The target is the peptide methionine sulfoxide reductase MsrB.

Target sequence: MQKVVKSNDEWRKALTPEQYEITRQKGTERPFSGKYYDWKEKGIYRCVGCGNPLFSSKTKYDSGSGWPSYYAPYSEESVSEASDNSHDMVRTEVMCQRCGAHLGHVFKDGPPPTGLRYCINSLALQFASANDKESG

Starting antibody Fv, with heavy (H:) and light (L:) chains each numbered sequentially: VH: DVQLQQSGAELVRPGASVKLSCKASGYDVTDIVIHWVKQTPVHGLEWIGAINMYSGNQAYSQKFKGKATKTADKSSSTAYMELRSLTSEDSAVYYCTIIFQRKRYFGYWGQGTLVTVSS VL: DIVMTQSPKSMSMSVGERVTLSCKASENTFGKLSWYQQKPEQSPKLLIYGASKRYTGVPDRFTGSGSATDFTLTLSSVQAEDLADYYCGQTLEVPVTFGAGTKLELK

The predicted pose of the binder on its target:
């Protein structure tokens, strides 16, 4: 997979201020405020910065948390994870594997089959409907 | 050494209930989801349901709703499955198996528990 | 629900022959397809995961291939110890589903 690397100024030009705050400055949208927490359409959630496929609607579920939630990523090339000790707690940060965008966190309290809950900011995502033809 | 140890064979009468156990060892129980699978010669392998040992979050096959009840005791790393109102159709080998949260396969299986329902 | 369809139901063969088993899914499995071997009175044993990745300790005569919905398990040279039932299964979503199995028998 070819990585996407841009300067901060290039990202500021490519993203809205809110998207930049979330994806490049590790921000978190308020619960129940994002576009996708109750989104039900079939399709693929792509990285807002680079278009990398991150999650499928097939793994999306309603966690009640106020953020879009998934029990697995789209593919092995979708996300990467790192320890996050901010806010005096240990969490696992989830990032786009292609461009490094901050997406949110993953938790161990999710449903079968995996038991994982990827808790993701809507502002990091761009939905593509299943009714559209998908190119890789 | 990862192991799933299941409870012993059961011979039960129709209408009774049975509670099967599956004890997991050799790994952190908070990293696994326990899955239950029924096997008969006629139907092969049938998934019954699963439970997240950390949170208790679970799912089941629609076919087994009302038949099977799953619980978990994370302090003893043991999952339980109760089968109720037993009939001859419930005679089978019952397996527990696991998914580690970032793996999408059943790499470890219990030895199976034979349940025989006879009148 | 994702329906897994295996063929053939059974197959008789001689030691040393090449064997191909088929598994078809009713929907895209996103590579979350595994193959299991089961010998009489034993638990299932994982052979292949991720459609094509060989699990630890599995001989290299076992090869998994395919993507999305159409999958095969190939034994390049069948041995006597390979006589067993073979199942495919998907773990993309619940309910987890398995094929009905293929029995390999000795001629």
């Amino acid at each position: 997979m070819q990585k996407v690397v841009k300067s901060n100024d290039e990202w500021r030009k490519a993203l809205t201020p809110e998207q930049y705050e979330i994806t490049r400055q590790k921000g978190t949208e308020r619960p129940f405020s994002g576009k996708y927490y109750d989104w039900k359409e079939k399709g693929i959630y792509r990285c807002v910065g680079c278009g990398n496929p991150l999650f499928s609607s097939k793994t999306k579920y309603d966690s009640g948390s106020g953020w879009p939630s998934y029990y697995a990523p789209y593919s092995e090339e979708s996300v990467s994870e790192a320890s996050d000790n901010s806010h005096d707690m240990v969490r696992t940060e989830v990032m786009c594997q292609r461009c490094g965008a901050h997406l949110g966190h993953v938790f161990k309290d999710g449903p079968p089959p995996t038991g994982l809950r990827y808790c993701i900011n809507s502002l990091a995502l761009q939905f593509a409907s299943a009714n559209d033809k998908e190119s890789g | 050494d990862v192991q799933l140890q299941q409870s012993g064979a059961e011979l039960v009468r129709p209408g009774a209930s049975v509670k099967l156990s599956c004890k997991a060892s050799g790994y952190d129980v908070t990293d696994i989801v326990i899955h239950w699978v029924k096997q008969t010669p006629v139907h092969g392998l049938e998934w019954i349901g699963a439970i997240n040992m950390y949170s208790g979050n679970q799912a089941y096959s629609q076919k087994f709703k009302g038949k099977a009840t799953k619980t978990a005791d994370k302090s003893s790393s043991t999952a339980y499955m109760e089968l109720r109102s037993l009939t001859s159709e419930d005679s089978a080998v019952y397996y527990c198996t696991i998914i580690f949260q970032r793996k999408r396969y059943f790499g470890y299986w219990g030895q199976g528990t034979l349940v025989t329902v006879s009148s | 629900d994702i329906v897994m369809t295996q063929s053939p139901k059974s197959m008789s063969m001689s030691v040393g022959e090449r064997v191909t088993l088929s598994c078809k899914a009713s929907e895209n499995t996103f590579g979350k397809l595994s193959w299991y071997q089961q010998k009489p009175e034993q638990s299932p044993k994982l052979l292949i995961y991720g459609a094509s990745k060989r699990y630890t300790g599995v001989p290299d005569r076992f090869t998994g291939s395919g993507s999305a919905t159409d999958f095969t398990l190939t034994l390049s040279s069948v041995q006597a110890e390979d006589l067993a039932d073979y199942y495919c299964g998907q773990t993309l979503e619940v309910p987890v589903t398995f094929g009905a199995g293929t029995k390999l028998e000795l001629k």

All structures and effects on binding described here come from computational prediction, not from measurement.

The first variant is H:p.Ala50Val, in CDR-H2, where the alanine rests against the target's Pro112 (target residues carry no prefix). Computationally, this variant binds far less favorably than the starting design, which remains the working design. The valine still meets Pro112, but H:Val33 loses Pro112 and Thr114, and H:Asn52 loses its hydrogen bond to the Gly110 backbone. New contacts elsewhere do not compensate. There is probably too little room for a branched side chain, so the target loop shifts.

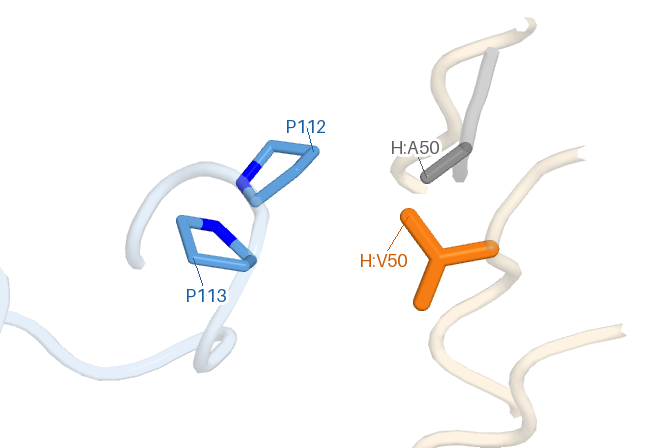
H:p.Ala50Val beside Pro112 and Pro113, with the old side chain in gray, the new one in orange and target residues in blue. Dashes in these pictures mark polar contacts in a single prediction; the text follows the consensus of the predictions, so the two can differ.

H:p.Thr30Gln changes a CDR-H1 residue that only grazes Lys108. The swap is predicted to be binding-neutral and is not kept. Glutamine makes equally little contact with Lys108, which suggests a position at the edge of the interface. Elsewhere, H:Gln101 lets go of Thr114 and Gly115, while L:Leu92 picks up Lys58.

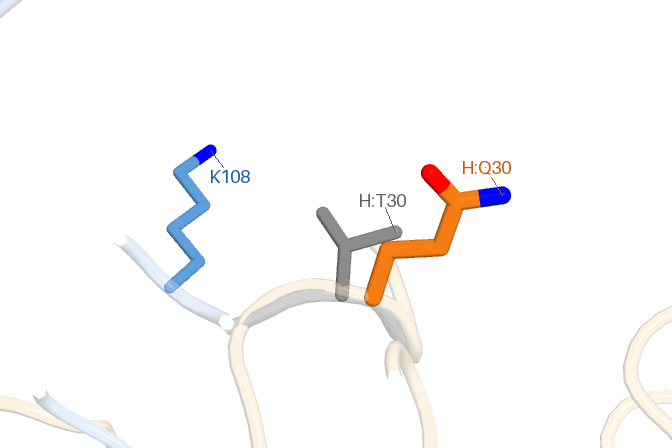
H:p.Thr30Gln near Lys108.

H:p.Ala50Pro returns to the alanine that lies against Pro112. Predicted binding under this swap is severely impaired, and the alanine stays. The complex cannot be modelled reliably, so there are no new contacts to read. Like valine, proline is bulkier than alanine and may crowd the site. It also removes a backbone NH and restricts the main chain.

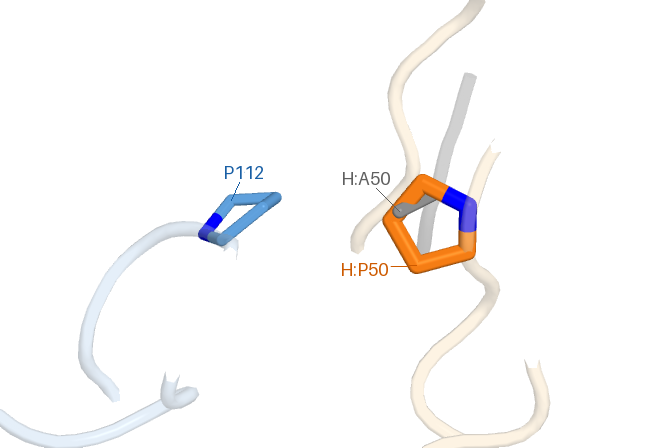
H:p.Ala50Pro with Pro112.

H:p.Arg102Val replaces a CDR-H3 arginine that forms a salt bridge with Glu81 and leans on Leu116. In the prediction, the variant compares unfavorably with the working design and is dropped. Valine keeps Leu116 and reaches Thr114, which H:Gln101 gives up, but it cannot pair with Glu81. The added nonpolar contact apparently does not make up for the lost charge pair.

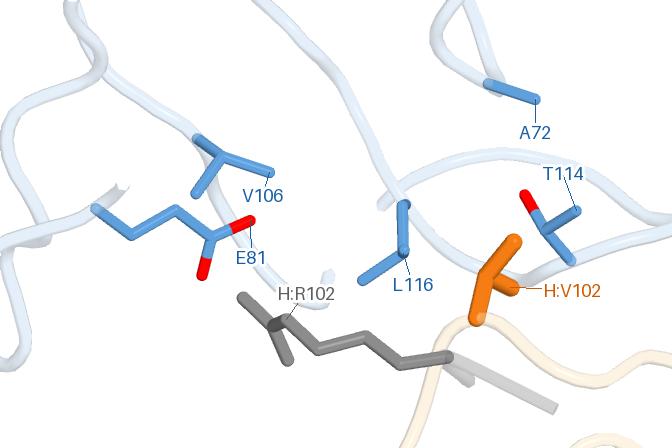
H:p.Arg102Val among Ala72, Glu81, Val106, Thr114 and Leu116.

H:p.Val33Trp alters the CDR-H1 residue that touches Pro112 and Thr114. The swap is a large predicted loss for binding and is set aside. No dependable placement on the target emerges. A plausible reason is that the indole ring takes up space the target's proline-rich loop needs, although the model is too uncertain to confirm a clash.

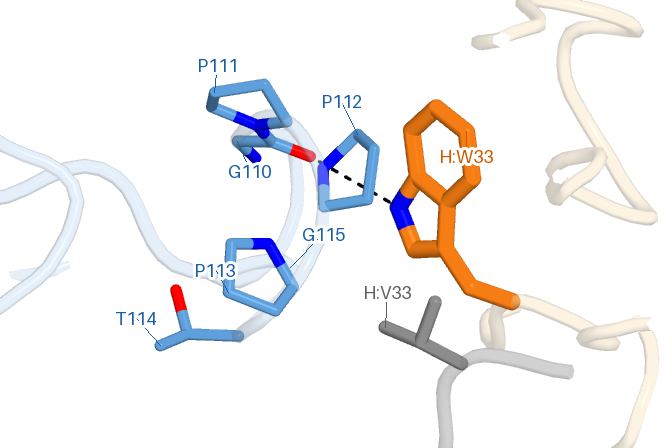
H:p.Val33Trp with the target stretch from Gly110 to Gly115.

L:p.Lys32Arg changes a CDR-L1 lysine that has no consistent contact with the target. Modelled binding under this swap is improved, and the variant becomes the working design. The arginine hydrogen-bonds to the backbone of Pro73 and Tyr74. Both side chains are positive, so the benefit probably comes from the guanidinium group, which reaches farther and can donate to neighboring carbonyls at once. The gain comes even though H:Gln101 loses its hydrogen bonds to Lys108 and Gly115 and its contact with Thr114.

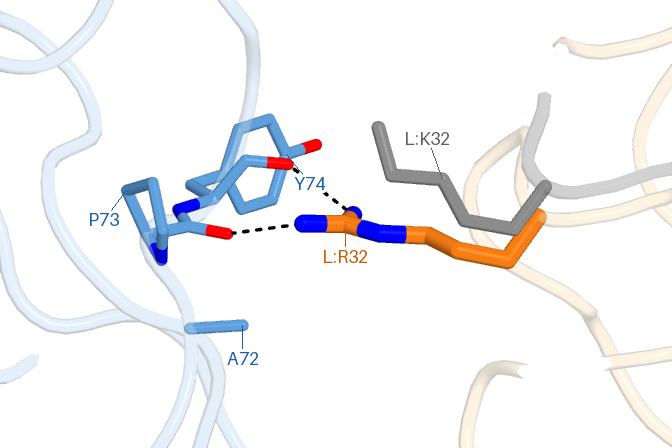
L:p.Lys32Arg beside Ala72, Pro73 and Tyr74.

L:p.Thr29Val, now on top of L:Arg32, changes another CDR-L1 residue with no lasting target contact. Computationally, the variant binds less favorably than the working design, so threonine is retained. Valine does not engage the target either, but the salt bridge between L:Glu93 and Lys58 disappears, as does the contact of H:Val33 with Pro112. The threonine hydroxyl may help shape its own loop, though the contacts do not establish a cause.

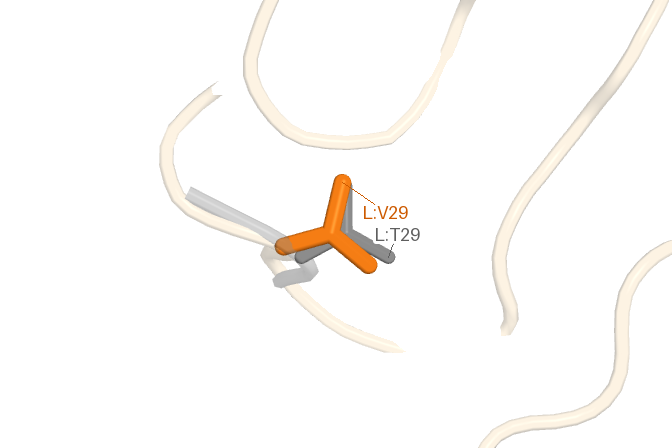
L:p.Thr29Val, with no target residue near enough to be drawn.

H:p.Asn52Gln lengthens a CDR-H2 side chain that hydrogen-bonds to the backbone of Lys108, Gly110 and Gly115. The swap is a major loss for predicted binding and is discarded. Glutamine only brushes Lys108 and Gly115. H:Tyr54 and H:Ser55 lose their hold on Asp109 and H:Val33 loses Pro112, although H:Asn57 gains a bond to Gly110. The amide is the same, so the likely problem is that an extra methylene puts it out of register with the target backbone.

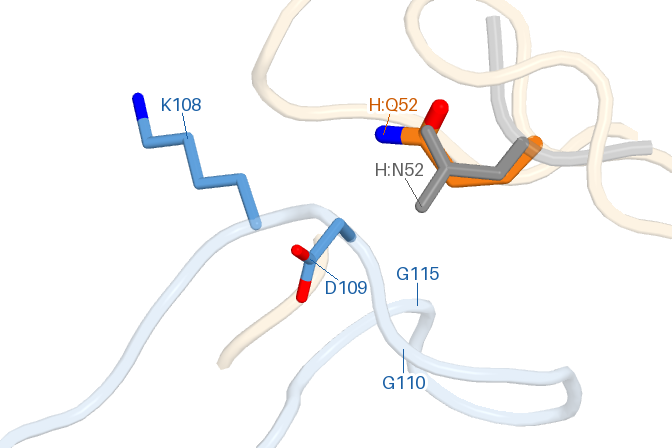
H:p.Asn52Gln with Lys108, Asp109, Gly110 and Gly115.

H:p.Asn52Tyr puts an aromatic ring in place of the same backbone-bonding asparagine. Binding is predicted to be impaired, though less than with glutamine, and asparagine stays. Tyrosine lies against Lys108 and Gly115 without reproducing the hydrogen bonds. Among the changes around it, H:His35 loses its bond to Pro113, while H:Asn57 and H:Gln101 gain bonds to Gly110 and Thr114. Since the larger residue costs less, bulk alone is an unlikely explanation. Both swaps lose the asparagine's bonding pattern, and the ring's contacts may partly offset that.

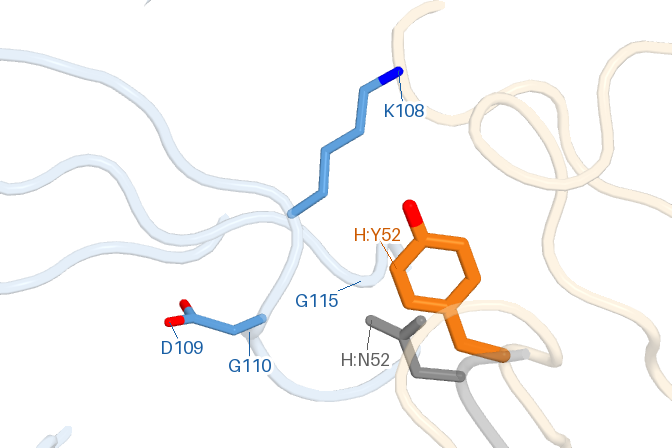
H:p.Asn52Tyr with Lys108, Asp109, Gly110 and Gly115.

H:p.Asn57Leu replaces a CDR-H2 residue that, in the working design, touches Gly110 and Pro111 and hydrogen-bonds to the Asp109 backbone. The variant is computed to bind comparably to the working design and is not adopted. Leucine keeps the Gly110 and Pro111 contacts without the hydrogen bond, so covering this surface seems to matter more than polarity. The salt bridge from L:Glu93 to Lys58 also lapses, at no evident cost.

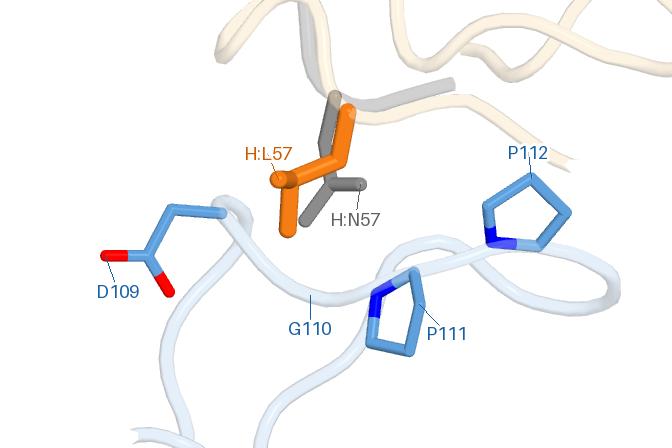
H:p.Asn57Leu beside Asp109, Gly110, Pro111 and Pro112.

H:p.His35Leu removes a CDR-H1 histidine that sits against Pro113 and hydrogen-bonds to its backbone. The swap is a predicted loss for binding, and histidine is kept. Leucine makes no persistent target contact. H:Ser55 also loses its bond to Asp109, and H:Asn57 comes away from Gly110 and Pro111. The histidine probably anchors the loop by satisfying a carbonyl, which a purely nonpolar side chain cannot do.

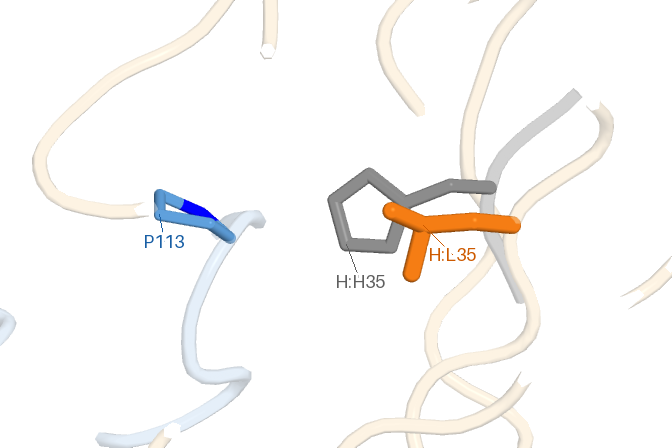
H:p.His35Leu with Pro113.

H:p.Tyr54Phe takes the hydroxyl off a CDR-H2 ring that lies along Lys108 and Asp109. Predicted binding under this swap is preserved, and the working design is unchanged. Phenylalanine touches the same residues and nothing else shifts, which suggests that the ring supplies the contact and the hydroxyl adds little.

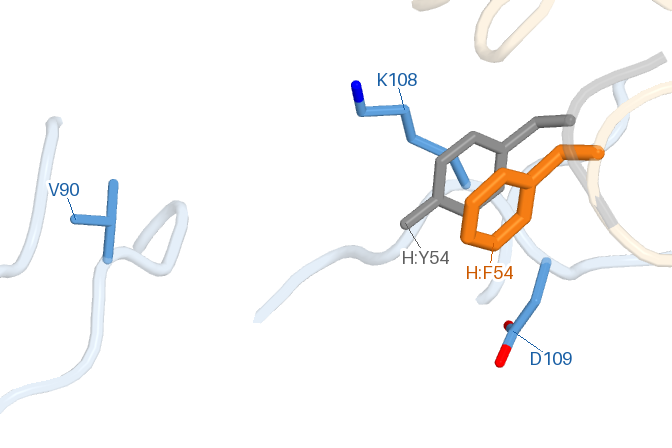
H:p.Tyr54Phe near Val90, Lys108 and Asp109.

L:p.Val94Phe enlarges the CDR-L3 residue that meets Pro112 and Pro113. Computationally, the variant binds far less favorably than the working design, and it is dropped. Despite its size, phenylalanine only skims Tyr71, Pro112 and Pro113. H:Ser55 loses its bond to Asp109, and H:Asn57 loses Gly110 and Pro111. The ring likely fails to fit beside the prolines and displaces the loop from CDR-H2.

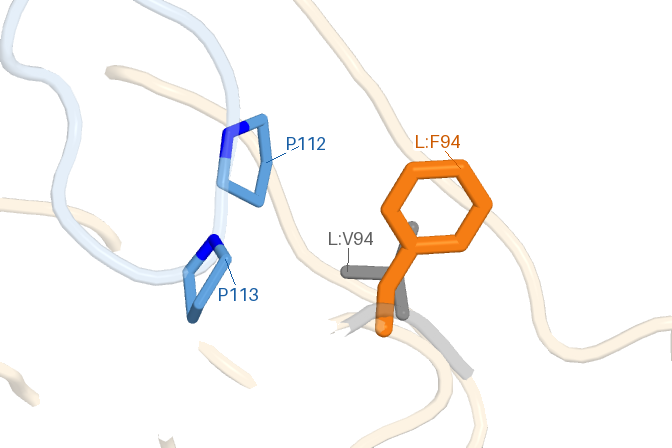
L:p.Val94Phe beside Pro112 and Pro113.

H:p.Arg104Met changes a CDR-H3 arginine that touched Thr114 in the starting design but has no stable contact in the working design. The swap is a predicted gain for binding and is carried forward alongside L:Arg32. Methionine settles against Ala72 and Thr114, and no other contact is lost. A flexible, uncharged side chain probably suits these small residues better than a guanidinium group with no acidic partner.

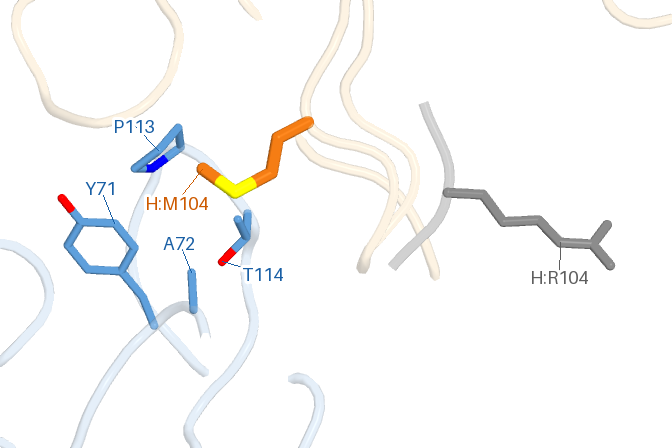
H:p.Arg104Met with Tyr71, Ala72, Pro113 and Thr114, the old binder overlaid on the new pose.

H:p.Ile99Leu moves the branch point of a CDR-H3 side chain that touches Pro113. Modelled binding is preserved, and isoleucine stays in the working design. Leucine keeps Pro113 and adds Thr114, and H:Gln101 gains a bond to the Thr114 backbone. In exchange, H:Val33 loses Pro112 and Thr114, and H:Arg102 fits less closely against Glu81. These changes appear to cancel.

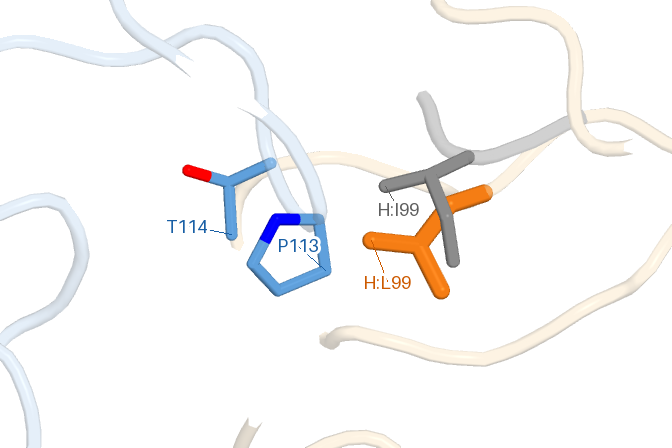
H:p.Ile99Leu with Pro113 and Thr114.

L:p.Lys53Asn removes a CDR-L2 lysine that forms a salt bridge with Glu76. In the prediction, the variant binds comparably to the working design and is not taken up. Asparagine makes no regular contact with the target, so the bridge seems to contribute little, perhaps because water competes for it at the rim of the interface.

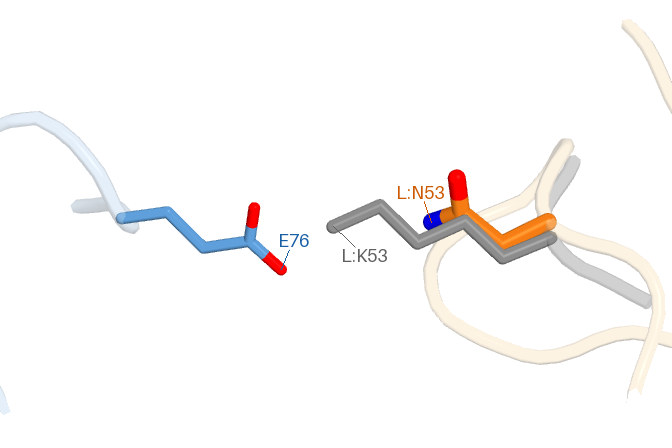
L:p.Lys53Asn with Glu76.

The best design overall carries L:p.Lys32Arg and H:p.Arg104Met. It is predicted to bind better than the starting design, and its interface is modelled with confidence.

Final sequence: VH: DVQLQQSGAELVRPGASVKLSCKASGYDVTDIVIHWVKQTPVHGLEWIGAINMYSGNQAYSQKFKGKATKTADKSSSTAYMELRSLTSEDSAVYYCTIIFQRKMYFGYWGQGTLVTVSS VL: DIVMTQSPKSMSMSVGERVTLSCKASENTFGRLSWYQQKPEQSPKLLIYGASKRYTGVPDRFTGSGSATDFTLTLSSVQAEDLADYYCGQTLEVPVTFGAGTKLELK

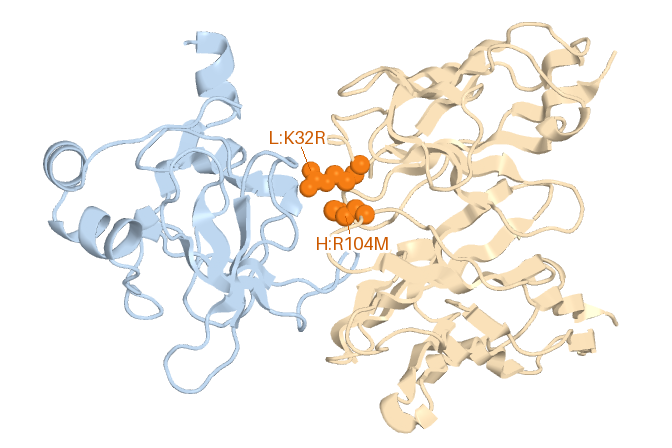
The final complex, with the target in pale blue, the binder in pale orange and the side chains that differ from the start as orange spheres.

The predictions favor a binder that cradles the target loop from Lys108 to Leu116 and hydrogen-bonds to its backbone. Asparagine at H:52 supplies a short, precisely placed amide, and histidine at H:35 supplies a polar ring for Pro113. Around Pro112 and Pro113, the predictions favor small nonpolar side chains: alanine at H:50 and valine at H:33 and L:94. Either isoleucine or leucine serves at H:99.

Beside that loop, they favor arginine at H:102 to pair with Glu81, arginine at L:32 to reach the backbone of Pro73 and Tyr74, and methionine at H:104 against Ala72 and Thr114. Both predicted gains come from positions that were not engaging the target in the working design. There is more freedom at H:54, where tyrosine and phenylalanine are equivalent, and at H:30, H:57 and L:53, each of which tolerates the swap tried.

The changes to avoid, on these predictions, are added bulk around the target's prolines, replacement of the backbone-bonding residues at H:35 and H:52, and loss of the charge facing Glu81. Threonine is also preferred to valine at L:29, so a residue that makes no target contact is not necessarily free to change.